# Nanobody mutations against ribosomal protein bS6

The target is small ribosomal subunit protein bS6 from Poribacteria bacterium.

Target sequence: MRRLYETIFIINPDSENAVFEQTIADVRNLIESNGYEVKKLDPWGRRRLAYEVKGHTEGYYVLMVFESEPDFIEQLQRHYRITESIIKYMVVNFEGNLTQPLPEAAENQTEEVSNIEQGSEGVEK

Starting nanobody (both chains are numbered sequentially): DVQLVESGGGLVQPGGSLRLSCAASGDTSSILSMGWYRQAPGKQRELVATISQDGYTLYADSVKGRFTISRDNAKNTVYLQMNSLRPEDTAVYYCNATVAGEGIYYDTYWGQGTLVTVSS

The predicted pose of the binder on its target:
């Protein structure tokens, strides 16, 4: 049964623009080549990290919302782990609503992020 | 908080043009991206176009080549230039903003919508 997921992956901020573009394209292609649909693709740009990751204090953040079978998520996470340009990532169930009207007088919606296995390594306190 | 106010909707003939505006106010320094979604009667809301804080644009296939999203950072305003309008573009168009929170958290804000009707 297909579900909506959201993923944030963080690209090495010292990468050339071509690497940013290729990294995003590779993730999109992985999803789409498996027959799934990307519903939102939202490059945020450079943002500070909460702690240093692989010698970086900033990262290039990309949000995607996509629809897939649950068993695809392991494949996506494996792709992240082997992609050197990606320094950190997360994948969670998407509980927002991209495709239906918002309630009258809607407040902001907070997309809560649950704990997910991180792809960073060797981080020192 | 961020407030979004859309304008520019209206009635237009097929083949015509409209320019939608979305002005952001409030705590706008943390906006990561802005964009447009639309919802036709009886249909789900769908992505039309987005623009990130660093200028990356994304379009739905159905509007590529006809619609252009742009941003005026000085005014915190995003525009959607809609050309070659078709009856199937008839919908309520909603402005959307993604605002940075702590770490990987974010908030989503929506405008109230502006109606676009394409009819002869």
């Amino acid at each position: 049964m297909r579900r909506l997921y959201e993923t944030i992956f963080i690209i090495n901020p010292d990468s050339e623009n071509a690497v940013f573009e290729q990294t995003i394209a590779d993730v999109r292609n992985l999803i789409e080549s498996n027959g799934y649909e990307v519903k939102k693709l939202d490059p945020w740009g450079r943002r500070r990290l909460a702690y240093e990751v692989k010698g970086h204090t900033e990262g290039y953040y990309v949000l995607m919302v996509f629809e897939s079978e649950p068993d695809f998520i392991e494949q996506l996470q494996r792709h992240y782990r082997i992609t050197e340009s990606i320094i950190k990532y997360m994948v969670v169930n998407f509980e927002g609503n991209l495709t239906q009207p918002l309630p009258e007088a809607a407040e902001n919606q907070t997309e809560e992020v649950s704990n997910i296995e991180q792809g960073s390594e060797g981080v020192e306190k | 908080d961020v407030q979004l106010v859309e304008s520019g909707g209206g009635l237009v003939q097929p083949g015509g043009s409209l320019r939608l505006s979305c002005a952001a106010s409030g705590d706008t320094s943390s906006i990561l991206s802005m964009g447009w979604y639309r919802q036709a009667p009886g249909k789900q809301r769908e992505l039309v176009a987005t623009i990130s804080q660093d200028g990356y644009t994304l379009y739905a296939d159905s509007v590529k080549g006809r619609f252009t999203i742009s941003r005026d950072n000085a005014k915190n305003t995003v525009y959607l230039q809609m050309n070659s309008l078709r009856p199937e573009d008839t919908a309520v168009y909603y402005c959307n903003a993604t605002v940075a929170g702590e770490g990987i958290y974010y908030d989503t804000y929506w405008g109230q919508g502006t109606l676009v009707t394409v009819s002869s």

All structures and binding effects described here are computed predictions, not measurements.

## Design 1

The starting nanobody is the parent. What does L32F in CDR1 do?

Result: The mutation is predicted to be tolerated. Leucine packs against target W44 and R47, while phenylalanine keeps only W44. Elsewhere, binder R45 meets target L98 and binder Y106 hydrogen-bonds to target E111, perhaps offsetting the loss. The parent is unchanged.

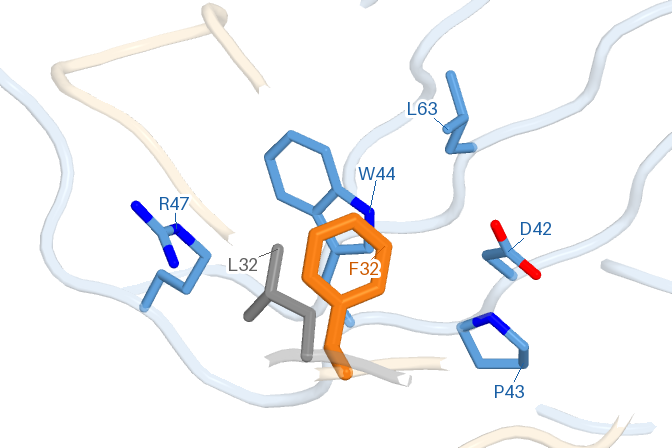
L32F near target W44 and R47, with the old side chain gray, the new one orange and target residues blue. In every panel, a dashed line is a polar contact in that particular model; the text counts only contacts that most of the models share.

## Design 2

How does S52F in CDR2 fare?

Result: It is predicted to be severely damaging, and is dropped. The serine only grazes target P43, and the mutant has no reliable pose. A phenyl ring may need more room than this site offers.

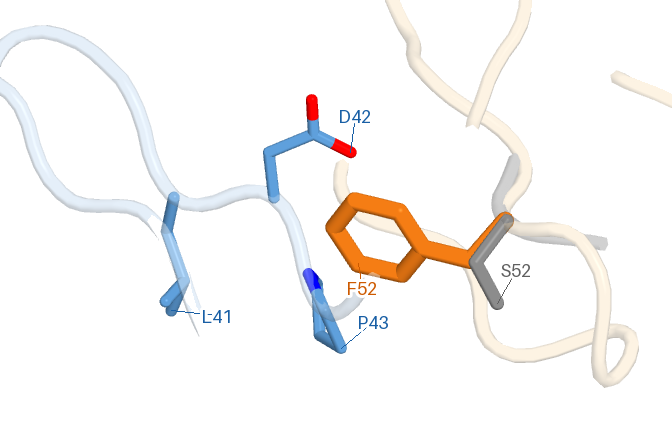
S52F overlaid on the parent's pose, near target L41, D42 and P43.

## Design 3

What happens with Y56R in CDR2 plus Y109N in CDR3?

Result: The pair is predicted to be damaging, so the parent stays. Binder Y56 rests against target P43, whereas binder Y109 has no consistent partner. The mutant cannot be placed confidently. Arginine may suit the nonpolar proline poorly, but neither mutation is tested alone.

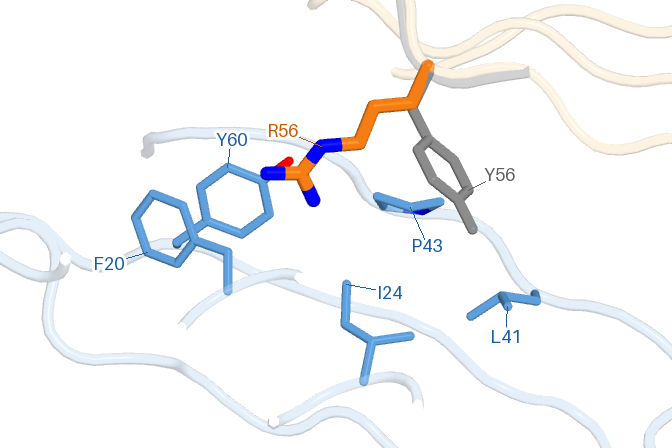
Y56R overlaid on the parent's pose, near target F20, I24 and P43.

## Design 4

What is the effect of T108D in CDR3?

Result: Binding is predicted to stay about the same. The threonine has no lasting contact, while aspartate forms a salt bridge with target K40. The cost of shedding water may cancel that attraction. The parent keeps threonine.

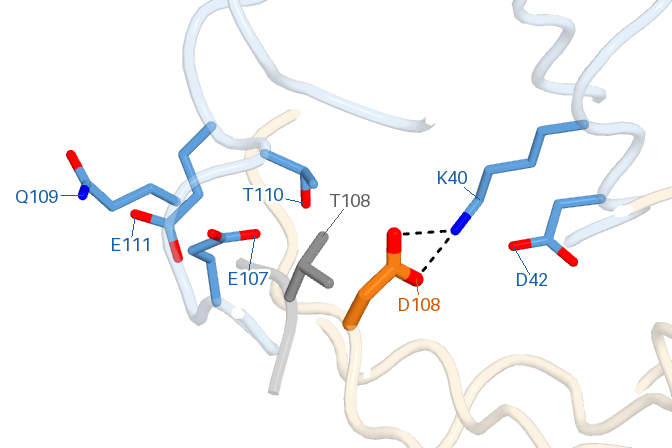
T108D near target K40, D42 and E111.

## Design 5

How do S52I in CDR2 and G103D in CDR3 fare together?

Result: This combination is predicted to be damaging and is set aside. In the parent, S52 brushes target P43 and the G103 backbone hydrogen-bonds to target R47. The mutant's pose is uncertain. Crowding at binder position 52 would fit design 2, though the aspartate could also contribute.

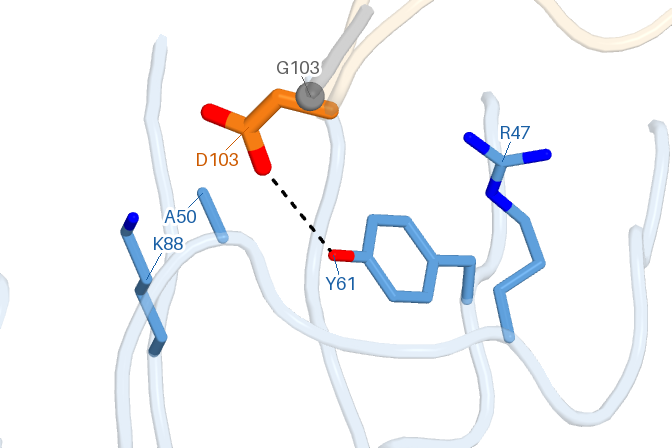
G103D near target R47, Y61 and K88.

## Design 6

What does D107R in CDR3 do?

Result: The charge reversal is predicted to be advantageous, and this design becomes the parent. The contacts do not explain why: neither residue touches the target steadily, and binder L32 loses its packing on target R47. A positive charge may simply sit better near the target's glutamate-rich tail.

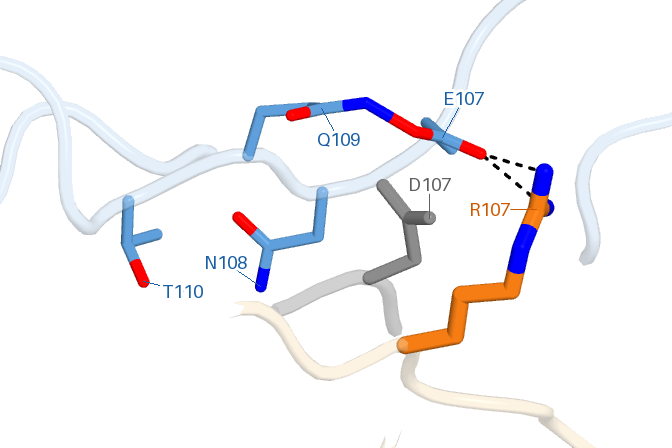
D107R near target E107, N108, Q109 and T110.

## Design 7

What follows from combining S52I and Y56E in CDR2?

Result: Together they are predicted to be highly damaging, and neither is kept. In the parent, S52 packs against target P43, and Y56 against target I24 and P43. No dependable pose emerges for the mutant. Isoleucine may crowd the proline, and glutamate brings charge to a nonpolar patch, but their effects cannot be separated.

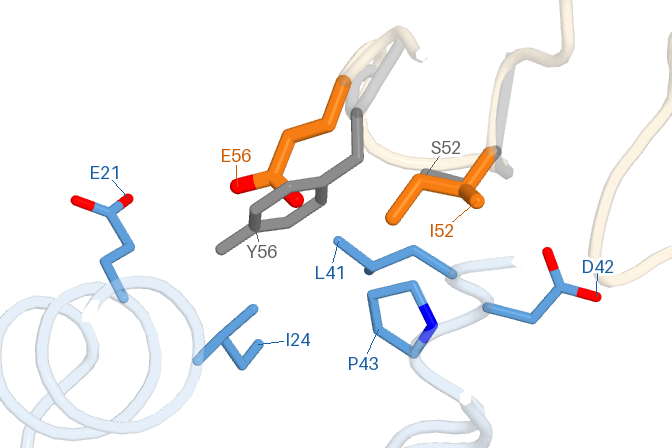
Y56E and S52I overlaid on the parent's pose, near target E21, I24 and P43.

## Design 8

What happens with L32Y in CDR1 plus G103I in CDR3?

Result: The prediction is that this pair is severely damaging. The parent, which is retained, uses L32 against target W44 and the G103 backbone to bind target R47. The mutant has no trustworthy pose. Since phenylalanine is tolerated at 32, tyrosine's hydroxyl, isoleucine's branching near the backbone, or their combination may be responsible.

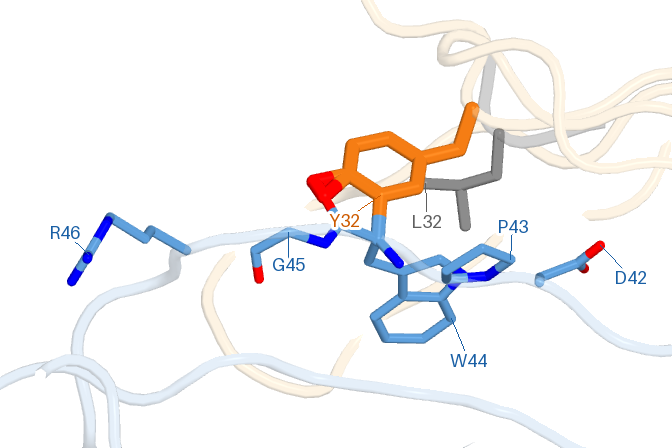
L32Y near target P43, W44 and G45.

## Design 9

How does S33D in CDR1 fare?

Result: Aspartate is predicted to be damaging, so serine stays. The serine hydrogen-bonds to target D42, while the mutant cannot be positioned reliably. Replacing a hydrogen-bond donor with a negative charge beside another aspartate probably causes repulsion.

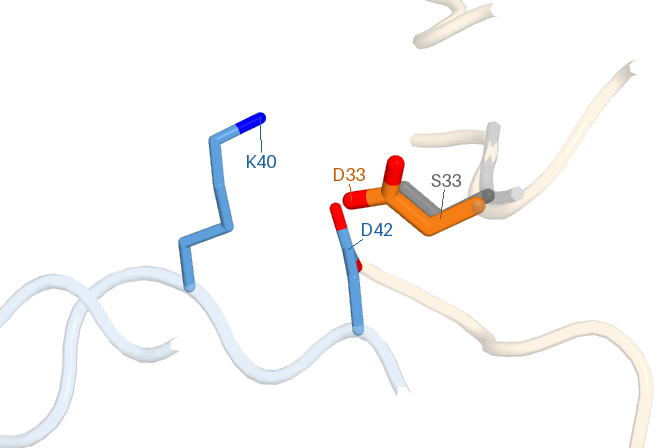
S33D overlaid on the parent's pose, near target K40 and D42.

## Design 10

What is the effect of Y56L in CDR2?

Result: Leucine is predicted to be advantageous and enters the parent. Tyrosine packs on target I24 and P43; leucine keeps P43 and meets target N17, E21 and Y60. Binder Y37 also gains a hydrogen bond to the target L41 backbone, and binder S33 and D54 settle against target D42 and Y60, respectively. A compact hydrophobic side chain may let the nanobody seat more closely beside the target's helix.

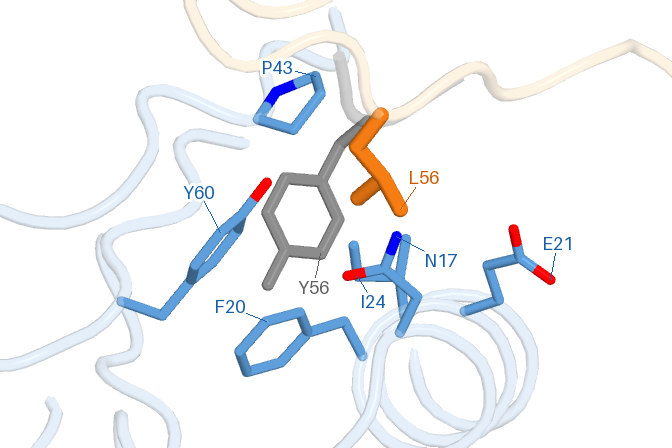
Y56L, with the earlier binder overlaid on the new pose, near target N17, E21, P43 and Y60.

## Design 11

What does E102G in CDR3 do?

Result: Glycine is predicted to be tolerated, without a clear gain. The glutamate has no steady partner and glycine only skims target R47, so the side chain appears to contribute little. The parent keeps glutamate.

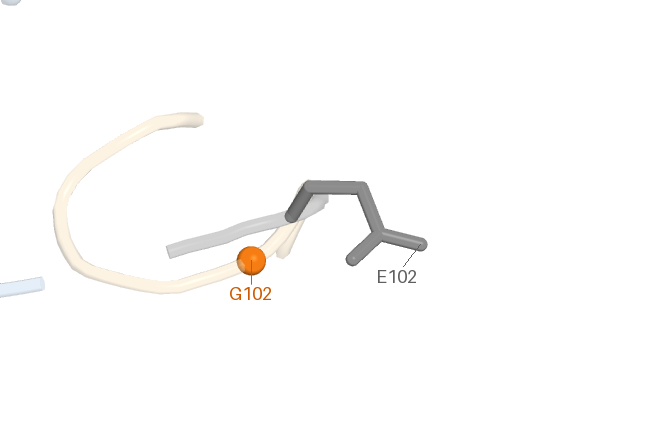
E102G, with no target residue close enough to be drawn.

## Design 12

How does D54Q in CDR2 fare?

Result: This mutation is predicted to be highly damaging and is discarded. Aspartate hydrogen-bonds to and packs against target Y60; glutamine lies against target R46 instead. Binder L56 loses target N17, binder S33 loses its packing on target D42, and binder D61 approaches the like-charged target E32. The short, acidic side chain probably helps hold CDR2 in place.

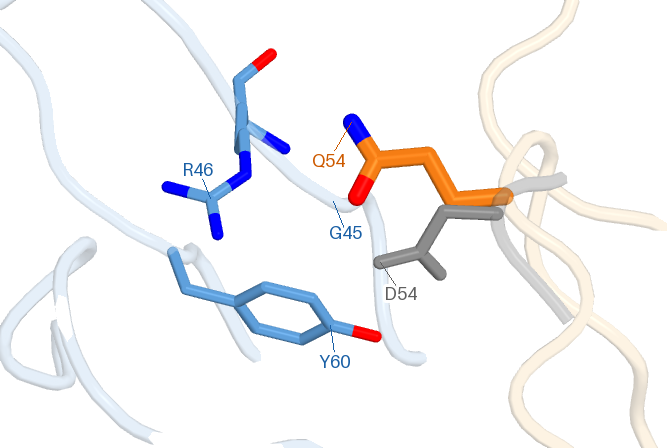
D54Q near target G45, R46 and Y60.

## Design 13

What happens with N96Q plus Y105R, both in CDR3?

Result: The pair is predicted to be advantageous, and both mutations pass into the parent. Binder N96 hydrogen-bonds to target K40, whereas Q96 only brushes target K40 and D42. Binder Y105 lacks a regular partner, but R105 hydrogen-bonds to target N115 in the acidic tail. Binder S33 loses its packing on target D42. The arginine is a plausible source of the gain, but neither mutation is isolated.

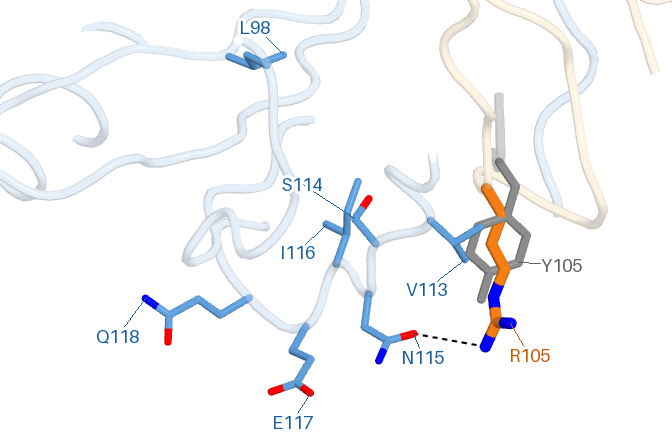
Y105R near target S114, N115, I116 and E117.

## Design 14

What is the effect of S33T in CDR1?

Result: Threonine is predicted to be tolerated, leaving the parent as it is. Serine now only lightly touches target D42, P43 and W44. Threonine packs on D42 and hydrogen-bonds to the P43 backbone. These contacts bring no clear benefit, but a small, neutral hydroxyl side chain seems to fit.

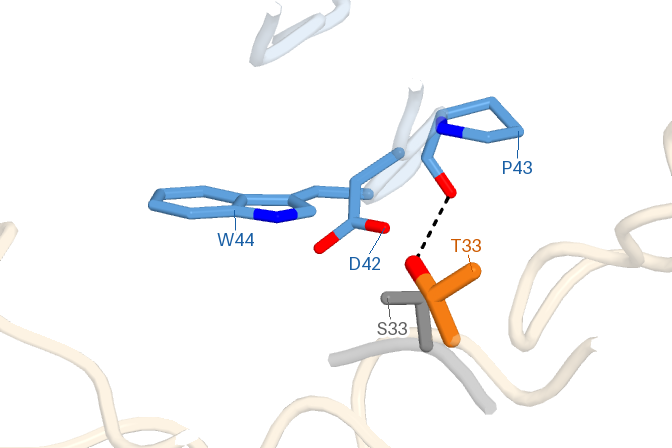
S33T near target D42, P43 and W44.

## Design 15

What does T98N in CDR3 do?

Result: The mutation is predicted to be damaging and is not kept. Both residues hydrogen-bond to target K40 and D42, but asparagine loses threonine's packing against target W44. The binder Y59 backbone also loses its bond to target R28. New hydrogen bonds from binder Y37 and Q96 apparently do not compensate, suggesting that threonine's methyl group matters.

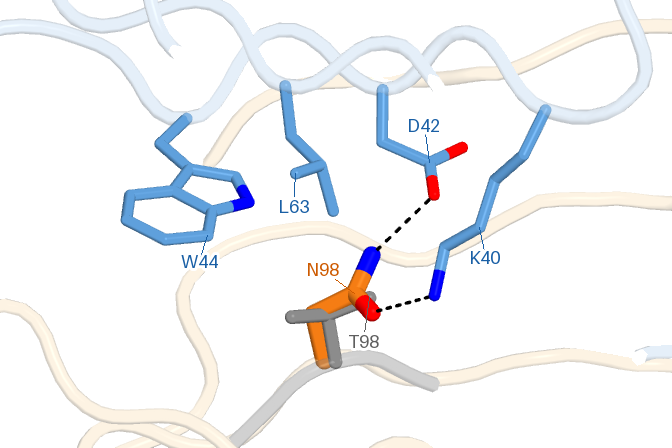
T98N near target K40, D42 and W44.

## Design 16

How does G103L in CDR3 fare?

Result: Little change is predicted, so leucine is tolerated but not adopted. The backbone hydrogen bond to target R47 survives, showing that it does not require glycine. Elsewhere, binder R107 forms a salt bridge with target E111 and binder Y106 meets target S114, without a net gain.

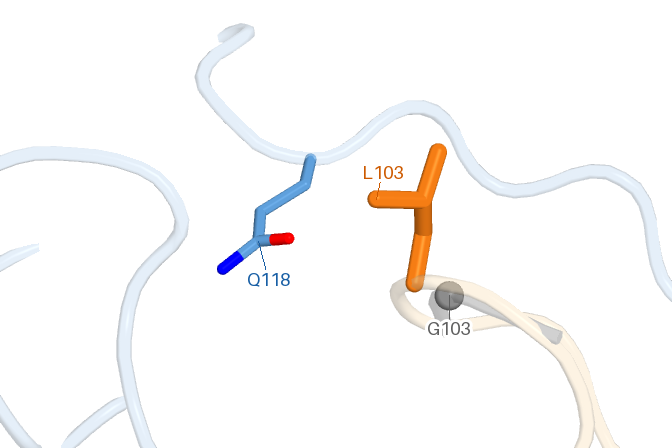
G103L near target Q118.

## Design 17

What is the effect of Y106V in CDR3?

Result: Valine is predicted to be damaging, and tyrosine stays. Tyrosine hydrogen-bonds to target E6 and packs against target E6, W44 and L63; valine reaches only W44. Binder T98 also loses its bond to target K40, although binder S33 and W110 gain contacts with target D42 and L98, respectively. This site probably rewards the ring's reach and its hydroxyl.

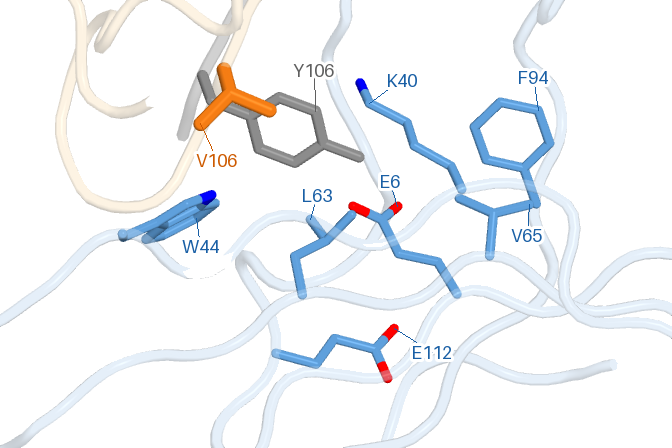
Y106V near target E6, W44 and L63.

## Design 18

What does E102G in CDR3 do in the current parent?

Result: Once again, it is predicted to be tolerated. Neither glutamate nor glycine contacts the target consistently, which fits design 11. The parent is unchanged.

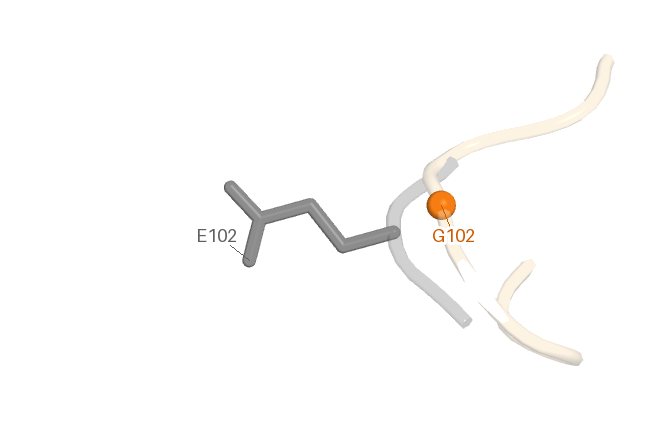
E102G, with no target residue near enough to appear.

## What this target wants

The best overall is design 13, carrying Y56L, N96Q, Y105R and D107R. It is predicted to bind far better than the starting nanobody, with a confidently modelled interface.

Final sequence: DVQLVESGGGLVQPGGSLRLSCAASGDTSSILSMGWYRQAPGKQRELVATISQDGLTLYADSVKGRFTISRDNAKNTVYLQMNSLRPEDTAVYYCQATVAGEGIRYRTYWGQGTLVTVSS

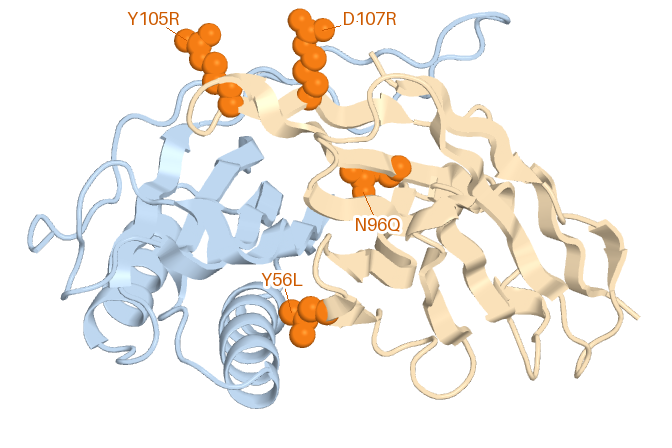
The final complex, with the target pale blue, the binder pale orange and side chains that differ from the start as orange spheres.

The predictions favor a binder that covers the target strand from K40 to R47. In CDR3, threonine at 98 combines hydrogen bonds to target K40 and D42 with packing on W44. Tyrosine at 106 spans target E6, W44 and L63. Binder L32 also packs on target W44, and binder I104 on target I8, M90 and I116.

In CDR2, they favor a small residue at 52 against target P43, and aspartate at 54, which binds target Y60 and forms a salt bridge with R46 in the final model. Leucine suits 56, against target N17, F20, E21 and Y60, while binder L58 covers target I24, L41 and P43.

Serine or threonine suits binder position 33. Arginine is favored at 107, for uncertain reasons, and at 105 alongside Q96. Position 102 can lose its side chain, and 103 accepts leucine.

The predictions argue against bulk at binder position 52, negative charge at 33, glutamine at 54, asparagine at 98 and valine at 106. Charged residues at 56 also look unfavorable, though they appear only in double mutants.